Side-chain recognition between a nanobody and a BD-FAE-like protein

The target was a BD-FAE-like domain-containing protein from the bacterial order Micrococcales, and the binder was a nanobody (VHH).

Target sequence: MTDLLDLVAREPDAVLRYGAAPQQIADRYAARPPGRGPVVLVHGGFWRARWDRTHLRPLAAALADRGYDVLLPEYRRVGDPGGGWPGTGADVVALVAALPALVGAAPRTTLVGHSAGGHLALWSQAAHPSPHIGAVVALAGVADLRAAADLHLSDDAVLELLGDHPLAPADPLQLPAPPMPVTLMHGTDDSDVPPALGRAYAARHPRARLIELAGTDHFDLVDPRTPAFDTLLTLLP

Starting nanobody sequence: QLQLVESGGGLVQAGGSMRLSCAASRNIQYILIGWHRQAPGKQRELVAKIFLGIKHEADSVKGRFTISRDNTKNTVYLQMNSLKVEDTAVYYCAAVPWSDWDTYWGQGTQVTVSS

In silico complex, binder last:
């Protein structure tokens, strides 16, 4: 049985800062071998501070071993000082704005987000598109924030994120599509974020590509030992 | 609801070994599970935790204690080696499901290390 519990990630090659807050850092996994484009990998956890970036370190290392220069940022989350909305979203925008200083080069970064990180990846480029981002990939992304709220996902995590802020400006479904290519990957067996959210996004934004993986759950999408990893690699330069 | 049952505690000589088990009432594949301990008169402290293969062991036990899990048995283990008298405590299993707000606690199991 393939078991995510047995994955061991090597330590990042560096931890970089993109702002003054303790969470405004990113792990760097340098490409091995060099030569492929940079990837930013935004973690999930329903925007809450109890879930940090470290569970995606195995995926980051695996991508780096395939030649991608990977940043795995942290961000302020619900429970952190300055976390929640808009601070949580603002940190992803700030990370993207800092890319020339952090990675030094390549103009066409792929922004990959998982779960709540998929929401942030889509939102950031819909609301604040950047010339440094060449494509967005959402892995089981919370792409329809209204539906997530109506379903009370994760004990009303959306309401907790937003507080008194309006939902529509934070909702990728309701915003115009980002100007760069968007791909959504979703497992049909996902019990944490229903595949219906990705389907709703693709119906509203028909230029987005939706890839559904049969028999695939929420975390298979970020496990480099599963077929989902091969699919993800096809979406990167 | 998630229920946790600890087992494997008891009396052990200093320098000895012991393995604690935490059996969960449901699949633990995507649950953050940790061991905490509380010595008499002390606050409860994290000993080790595991999520998606990422392990953390507290500095006070690093190199001596190892956390592991078996998804097929819904069980998390704490292997404790080179035990010291100061490891004497009640050991608690705690679980945080990915999409749940609550932390779930077991009832605890006593570990007593005699000199």
């Amino acid at each position: 049985m393939t078991d995510l519990l047995d994955l061991v990630a090597r330590e990042p090659d560096a931890v970089l800062r993109y702002g003054a807050a303790p969470q405004q850092i990113a792990d760097r996994y340098a490409a091995r071998p060099p030569g492929r484009g940079p990837v930013v990998l935004v973690h999930g956890g329903f925007w809450r501070a109890r879930w940090d970036r470290t569970h995606l370190r195995p995926l980051a290392a695996a991508l780096a071993d395939r030649g991608y220069d990977v940043l795995l940022p942290e961000y302020r989350r619900v429970g952190d000082p300055g976390g929640g909305w808009p601070g949580t979203g603002a940190d992803v925008v700030a990370l993207v704005a800092a890319l020339p200083a952090l990675v030094g080069a390549a103009p066409r970064t792929t922004l990959v987000g998982h779960s709540a990180g998929g929401h942030l990846a889509l939102w950031s480029q819909a609301a604040h598109p950047s010339p440094h981002i060449g494509a967005v990939v959402a892995l089981a992304g919370v792409a329809d924030l209204r539906a997530a709220a109506d379903l009370h996902l994760s004990d009303d995590a959306v309401l907790e994120l937003l507080g008194d802020h309006p939902l529509a400006p934070a909702d990728p479904l309701q915003l115009p599509a980002p100007p760069m290519p968007v791909t959504l990957m979703h497992g049909t067996d996902d019990s944490d974020v229903p595949p219906a959210l990705g389907r709703a996004y693709a119906a509203r934004h028909p230029r987005a590509r939706l890839i559904e993986l049969a028999g695939t759950d929420h975390f298979d999408l970020v496990d480099p030992r599963t077929p989902a990893f091969d699919t993800l690699l096809t979406l990167l330069p | 609801q998630l229920q946790l049952v600890e087992s494997g505690g008891g009396l052990v000589q200093a320098g000895g070994s012991m393995r604690l088990s935490c059996a969960a009432s449901r699949n633990i594949q995507y649950i953050l599970i940790g061991w905490h301990r509380q010595a008499p008169g002390k606050q409860r402290e994290l000993v080790a935790k595991i999520f998606l293969g990422i392990k953390h062991e507290a500095d006070s036990v690093k190199g001596r204690f190892t956390i592991s899990r078996d998804n097929t048995k819904n069980t998390v283990y704490l292997q404790m080696n080179s035990l010291k008298v100061e490891d004497t405590a009640v050991y608690y299993c705690a679980a945080v499901p990915w999409s749940d707000w609550d932390t779930y606690w077991g009832q605890g199991t006593q570990v007593t290390v005699s000199s």

The site on the target consisted mostly of loops. It combined the rings of Trp51, His55, His218 and Phe219 with the charges of Arg50, Asp52, Asp155, Asp192 and Asp217, and took in part of the N-terminal segment. Residues are numbered sequentially along each chain, without an antibody numbering scheme.

Each variant was compared with the parent sequence, meaning the best design up to that point. All structures and outcomes described here were computed, and none was measured in the laboratory.

1. Y30N, in CDR1, lowered the predicted affinity. The tyrosine had hydrogen-bonded to target Asp217 and rested against both that residue and Phe219. The variant could not be placed reliably on the target, but asparagine presumably lacked the reach and ring surface to do the same work. Tyr30 was retained.

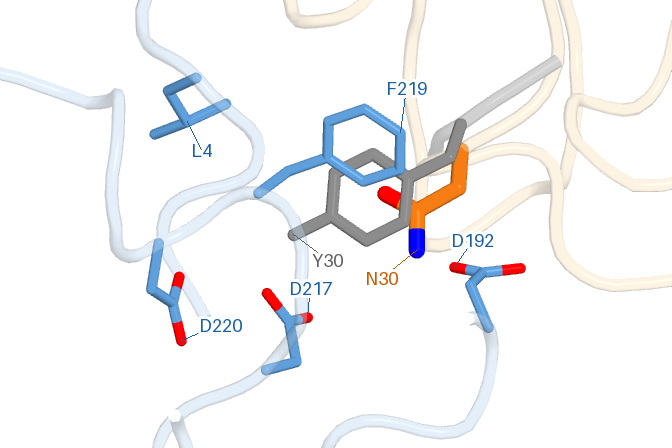
Y30N beside target Asp217 and Phe219, with the old side chain in gray, the new one in orange and target residues in blue. Only one of the repeated predictions is pictured each time, with dashes for its possible hydrogen bonds; a bond that most other predictions lack is treated as absent in the text.

2. F51R/L52D/S99G/W101Y was computed to be strongly unfavorable and was set aside. In the parent's CDR2, Phe51 and Leu52 both lay against target His55 and Phe219, while in CDR3, Ser99 hydrogen-bonded to target Asp192 and Trp101 contacted target Asp155. Placing two charges on a largely aromatic surface was a plausible cause, although with four substitutions and no dependable bound structure, none could be singled out.

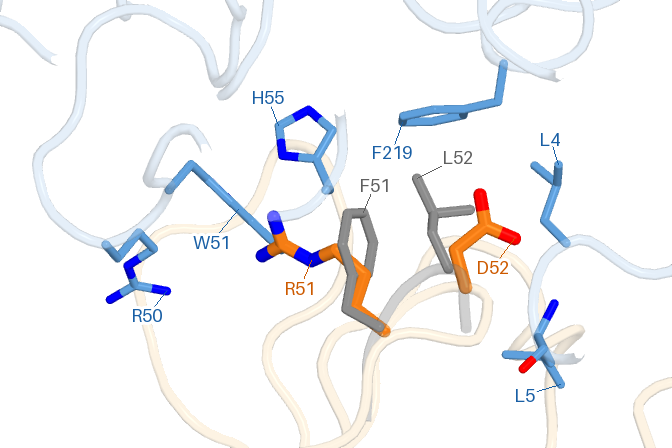
L52D and F51R laid onto the parent's pose, near target Trp51, His55 and Phe219.

3. With L32F, in CDR1, computed binding went down sharply. Leu32 had packed against target Trp51, and the variant yielded no convincing binding geometry. Since phenylalanine is also hydrophobic, the result suggested that the space beside the indole could not accommodate a larger, rigid ring. The leucine stayed.

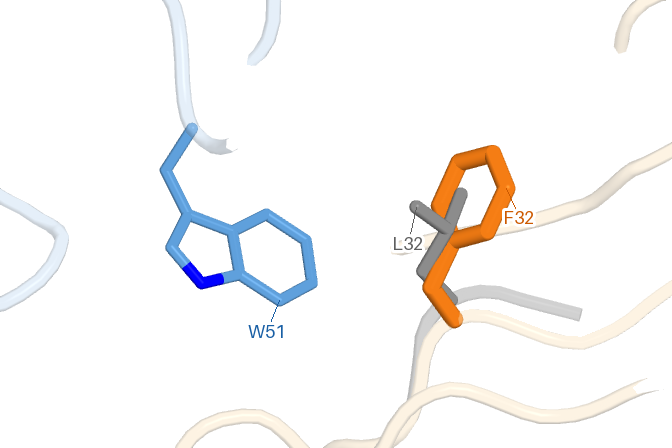
L32F next to target Trp51.

4. Q29E/G53F/W98K/D100N gave a much lower predicted affinity and was not kept. Binder Gln29 and Gly53 had only grazed the target's N-terminal segment, and Asp100 had sat near the like charge of target Asp155. Trp98 of CDR3, by contrast, had been surrounded by target Gly44, Gly45, Trp51, His55, Asp192, His218 and Phe219. Its replacement was the likeliest cause, though the variant's placement was too uncertain to confirm this.

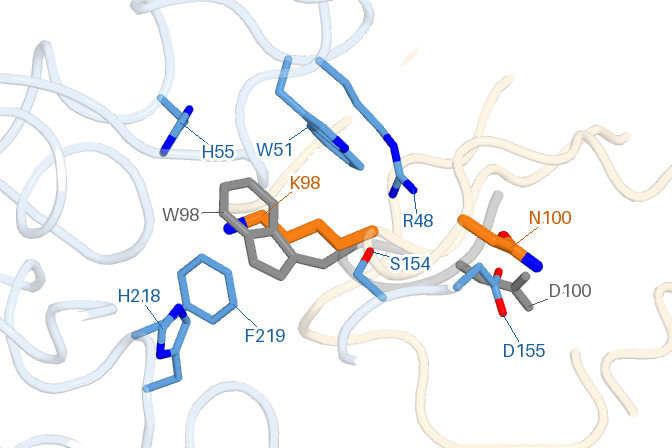
W98K and D100N superimposed on the parent's pose, with target Trp51, Asp155, His218 and Phe219.

5. For W101S, in CDR3, the predicted affinity was much higher. The tryptophan had leaned on target Arg48, Asp155 and Glu160. Serine preserved the backbone hydrogen bonds to target Arg50 and Asp155 and added a side-chain hydrogen bond to Asp155. A small hydroxyl apparently suited this charged surface better than a bulky indole. This variant became the parent sequence.

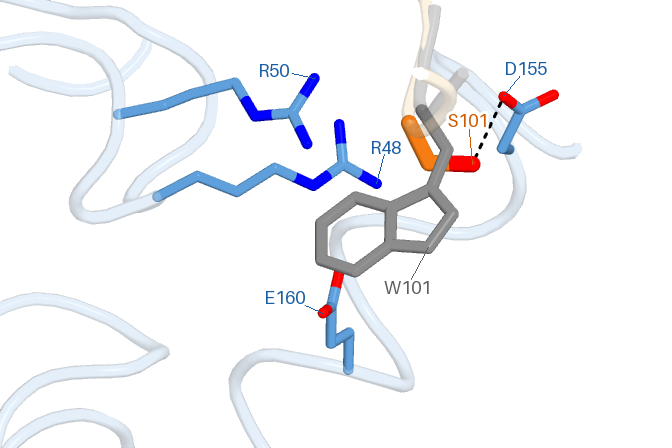
W101S among target Arg48, Arg50, Asp155 and Glu160.

6. K49W/F51L/V96L/S99T sent computed binding steeply down, leaving the parent unchanged. Binder Lys49 had formed a salt bridge with target Asp52, which tryptophan cannot make, and binder Phe51 had met the rings of target Trp51, His55 and Phe219. The other substitutions enlarged side chains facing target Arg50 and Asp192. No reliable complex emerged, and any of the four could have contributed.

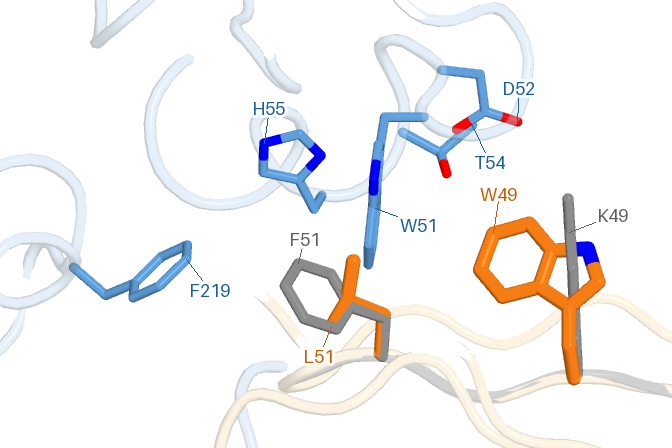
F51L and K49W laid onto the parent's pose, near target Trp51, Asp52, His55 and Phe219.

7. Q29R/I33M/V96A/D100S was computed to be favorable, and all four substitutions were carried forward. Ser100 replaced a like-charge approach to target Asp155 with a hydrogen bond, and its backbone bonded to target Ser154. Arg29 gained a salt bridge with target Asp217, Ala96 still touched target Arg50, and position 33 made no steady target contact in either form. Nearby, binder Thr103 gained a hydrogen bond to target Arg50, while binder Asp102 came close to target Asp155. Relief of repulsion at position 100 may have helped, but its share was not isolated.

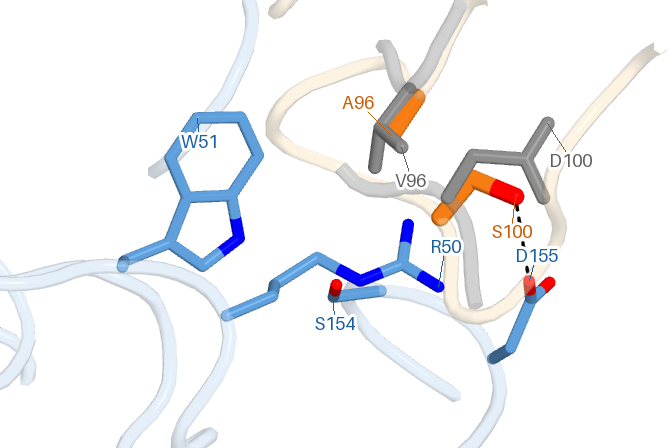
D100S and V96A with target Arg50, Trp51, Ser154 and Asp155.

8. After R29W, in CDR1, computed binding went up, giving a new parent sequence. The salt bridge to target Asp217 was exchanged for packing against target Leu5. In addition, binder Leu52 gained packing and a backbone-to-backbone hydrogen bond with target Leu7, and binder Lys49 paired once more with target Asp52. A closer fit along the target's N-terminal segment seems to have outweighed the lost ion pair.

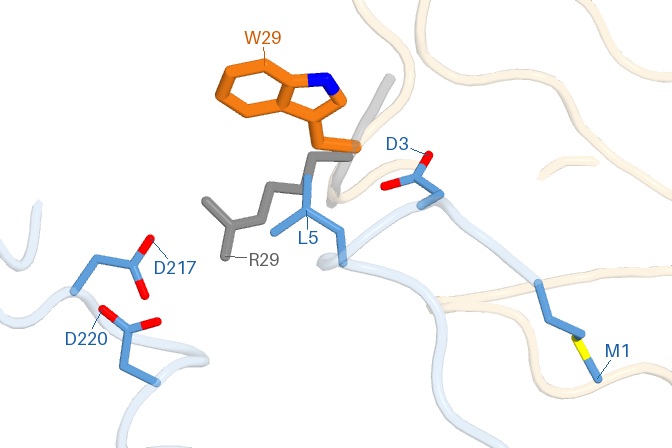
R29W near target Asp3, Leu5 and Asp217.

9. D102K, in CDR3, left the predicted affinity about the same. The backbone hydrogen bond to target Arg50 persisted, and the like-charge contact with target Asp155 disappeared. That repulsion was probably minor, with the position contributing mainly through its backbone. The parent kept Asp102.

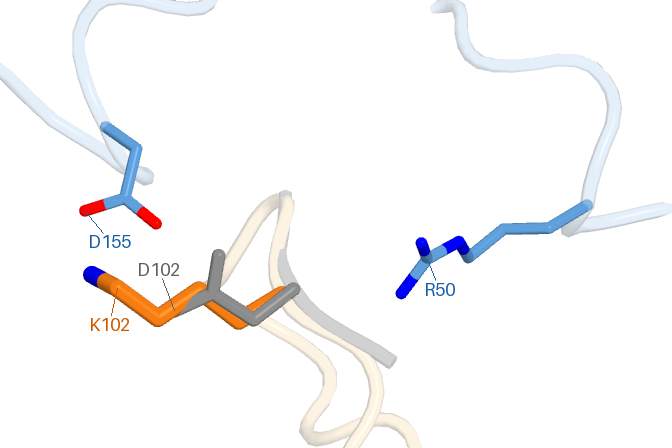
D102K beside target Arg50 and Asp155.

10. P97S, also in CDR3, was computed to be roughly neutral and was not adopted. Either residue only brushed target Trp51. Binder Trp98 gained hydrogen bonds to target Ser115 and Ser154, and binder Trp29 reached target Asp3, but binder Ser99 lost its bond to target Asp192. These changes may have offset one another.

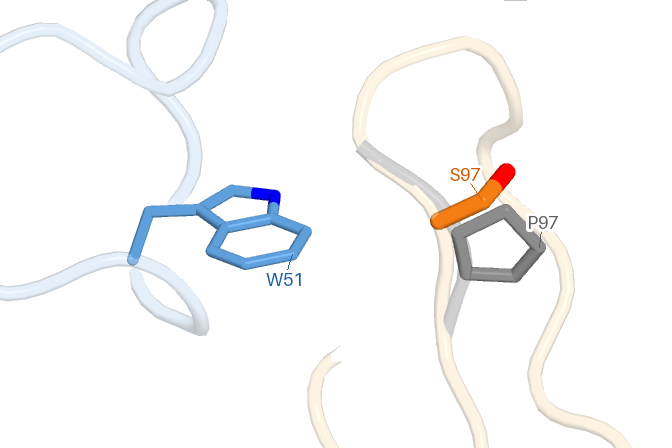
P97S next to target Trp51.

11. With L32V, the predicted affinity was far lower, so the leucine again stayed. No trustworthy bound arrangement was found, but the shorter, beta-branched valine probably could not reproduce the contact with target Trp51. Taken with L32F, this pointed to a need for a particular size and shape, beyond hydrophobicity alone.

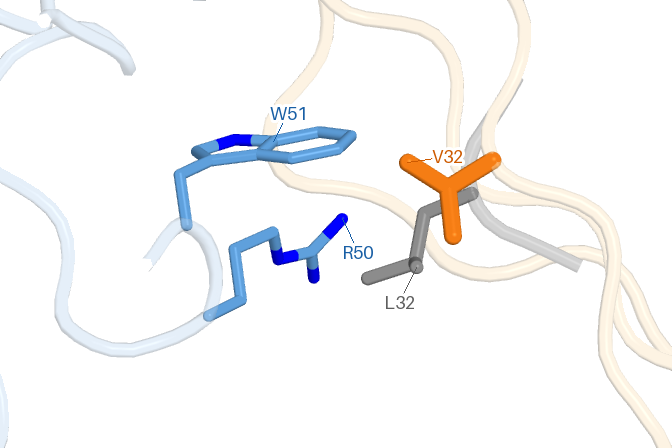
L32V near target Arg50 and Trp51.

12. L52I/S99R/D102E/T103V was computed to be highly unfavorable and was dropped. Arg99 formed a salt bridge with target Asp192 and hydrogen bonds to target Ser191. However, Ile52 no longer reached target Phe219, binder Ile54 parted from target Leu7 and Val8, and positions 102 and 103 both lost their hydrogen bonds to target Arg50. The new polar contacts apparently could not make up for these scattered losses.

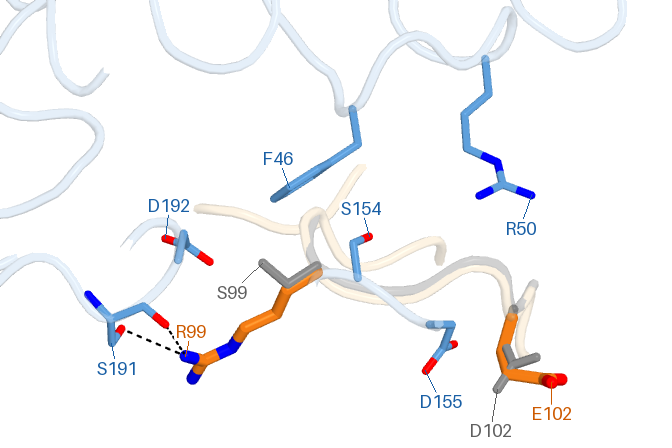
S99R and D102E with target Arg50, Asp155, Ser191 and Asp192.

13. L52A, in CDR2, brought computed binding far down. The leucine had spanned target Leu7, His55 and Phe219, whereas alanine merely skimmed target Asp6 and Leu7 and lost the backbone hydrogen bond to the latter. Binder Tyr30 and Ile54 also lost some packing, suggesting that Leu52 helped seat its neighbors. It was retained.

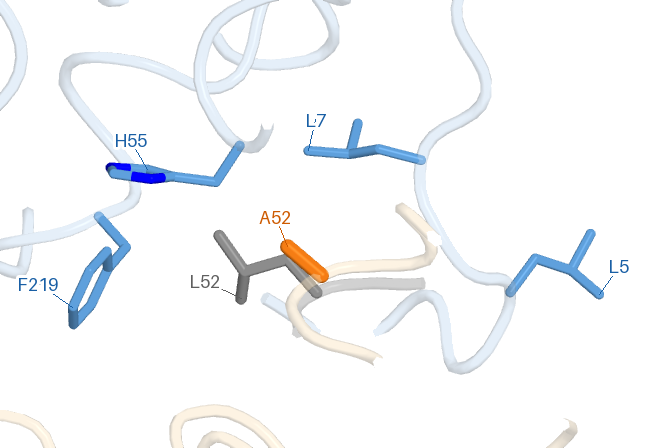
L52A among target Leu5, Leu7, His55 and Phe219.

14. W98N greatly lowered the predicted affinity and was discarded. The indole had filled a pocket lined by target residues including Phe46, Trp51, His55 and Phe219, and had hydrogen-bonded to target His218. Asparagine made only glancing contact with target Arg50. The nanobody shifted, breaking the links from its Tyr30 to target Asp217 and from its Lys49 to target Asp52, as would be expected if Trp98 anchored the complex.

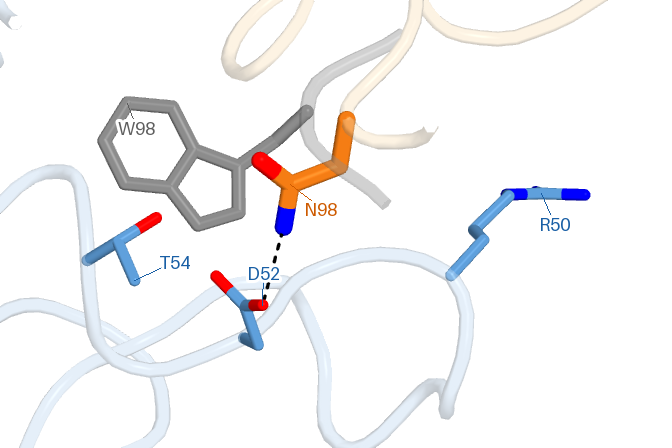
W98N with the parent laid onto the variant's pose, near target Arg50, Asp52 and Thr54.

15. For G53S/I54G/P97S/W98E, computed binding went down by a wide margin, and the parent stood. Glu98 hydrogen-bonded to target Gly45 and His218, but covered less of the pocket and put negative charge near target Asp192. Ser53 gained contact with target Leu7 and Pro58, while Gly54 gave up nearly all of the isoleucine's packing and binder Leu52 detached from target Leu7. Because P97S alone had been neutral, the loss of the large side chains at positions 54 and 98 was the likelier explanation.

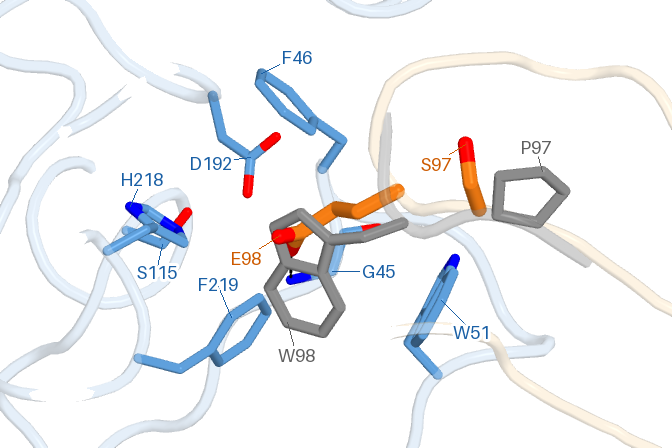
W98E and P97S with target Gly45, Phe46, Trp51, Asp192 and His218.

The best design overall was variant 8, which differed from the start by Q29W/I33M/V96A/D100S/W101S. Its predicted affinity was much higher than that of the starting nanobody, and its interface was modelled with confidence.

Final nanobody sequence: QLQLVESGGGLVQAGGSMRLSCAASRNIWYILMGWHRQAPGKQRELVAKIFLGIKHEADSVKGRFTISRDNTKNTVYLQMNSLKVEDTAVYYCAAAPWSSSDTYWGQGTQVTVSS

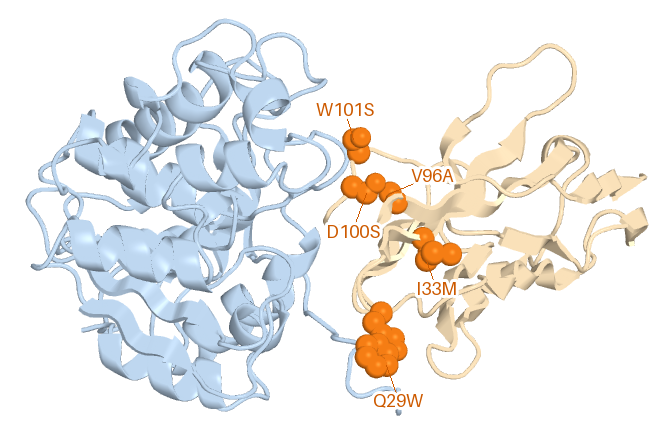
The final complex, with the target in pale blue, the nanobody in pale orange and the side chains that differ from the start as orange spheres.

Against this target, the predictions favored a closely fitted hydrophobic core. Binder Trp98 filled the aromatic pocket, Leu32 met target Trp51, Leu52 bridged target Leu7 and Phe219, and Tyr30 offered both a ring and a hydroxyl near target Asp217. Binder Phe51 and Ile54 extended this surface and Lys49 paired with target Asp52, although these three were never varied alone. At position 29, tryptophan against target Leu5 was preferred to a salt-bridging arginine.

Beside target Ser154 and Asp155, the predictions favored small, neutral hydrogen-bonding side chains, most clearly serine at binder position 101 and probably also at 100. Positions 97 and 102 each tolerated the single substitution tried. The computed results argued against an indole at 101, resizing Leu32, shortening Tyr30 or Leu52, and putting a polar or charged residue in place of Trp98.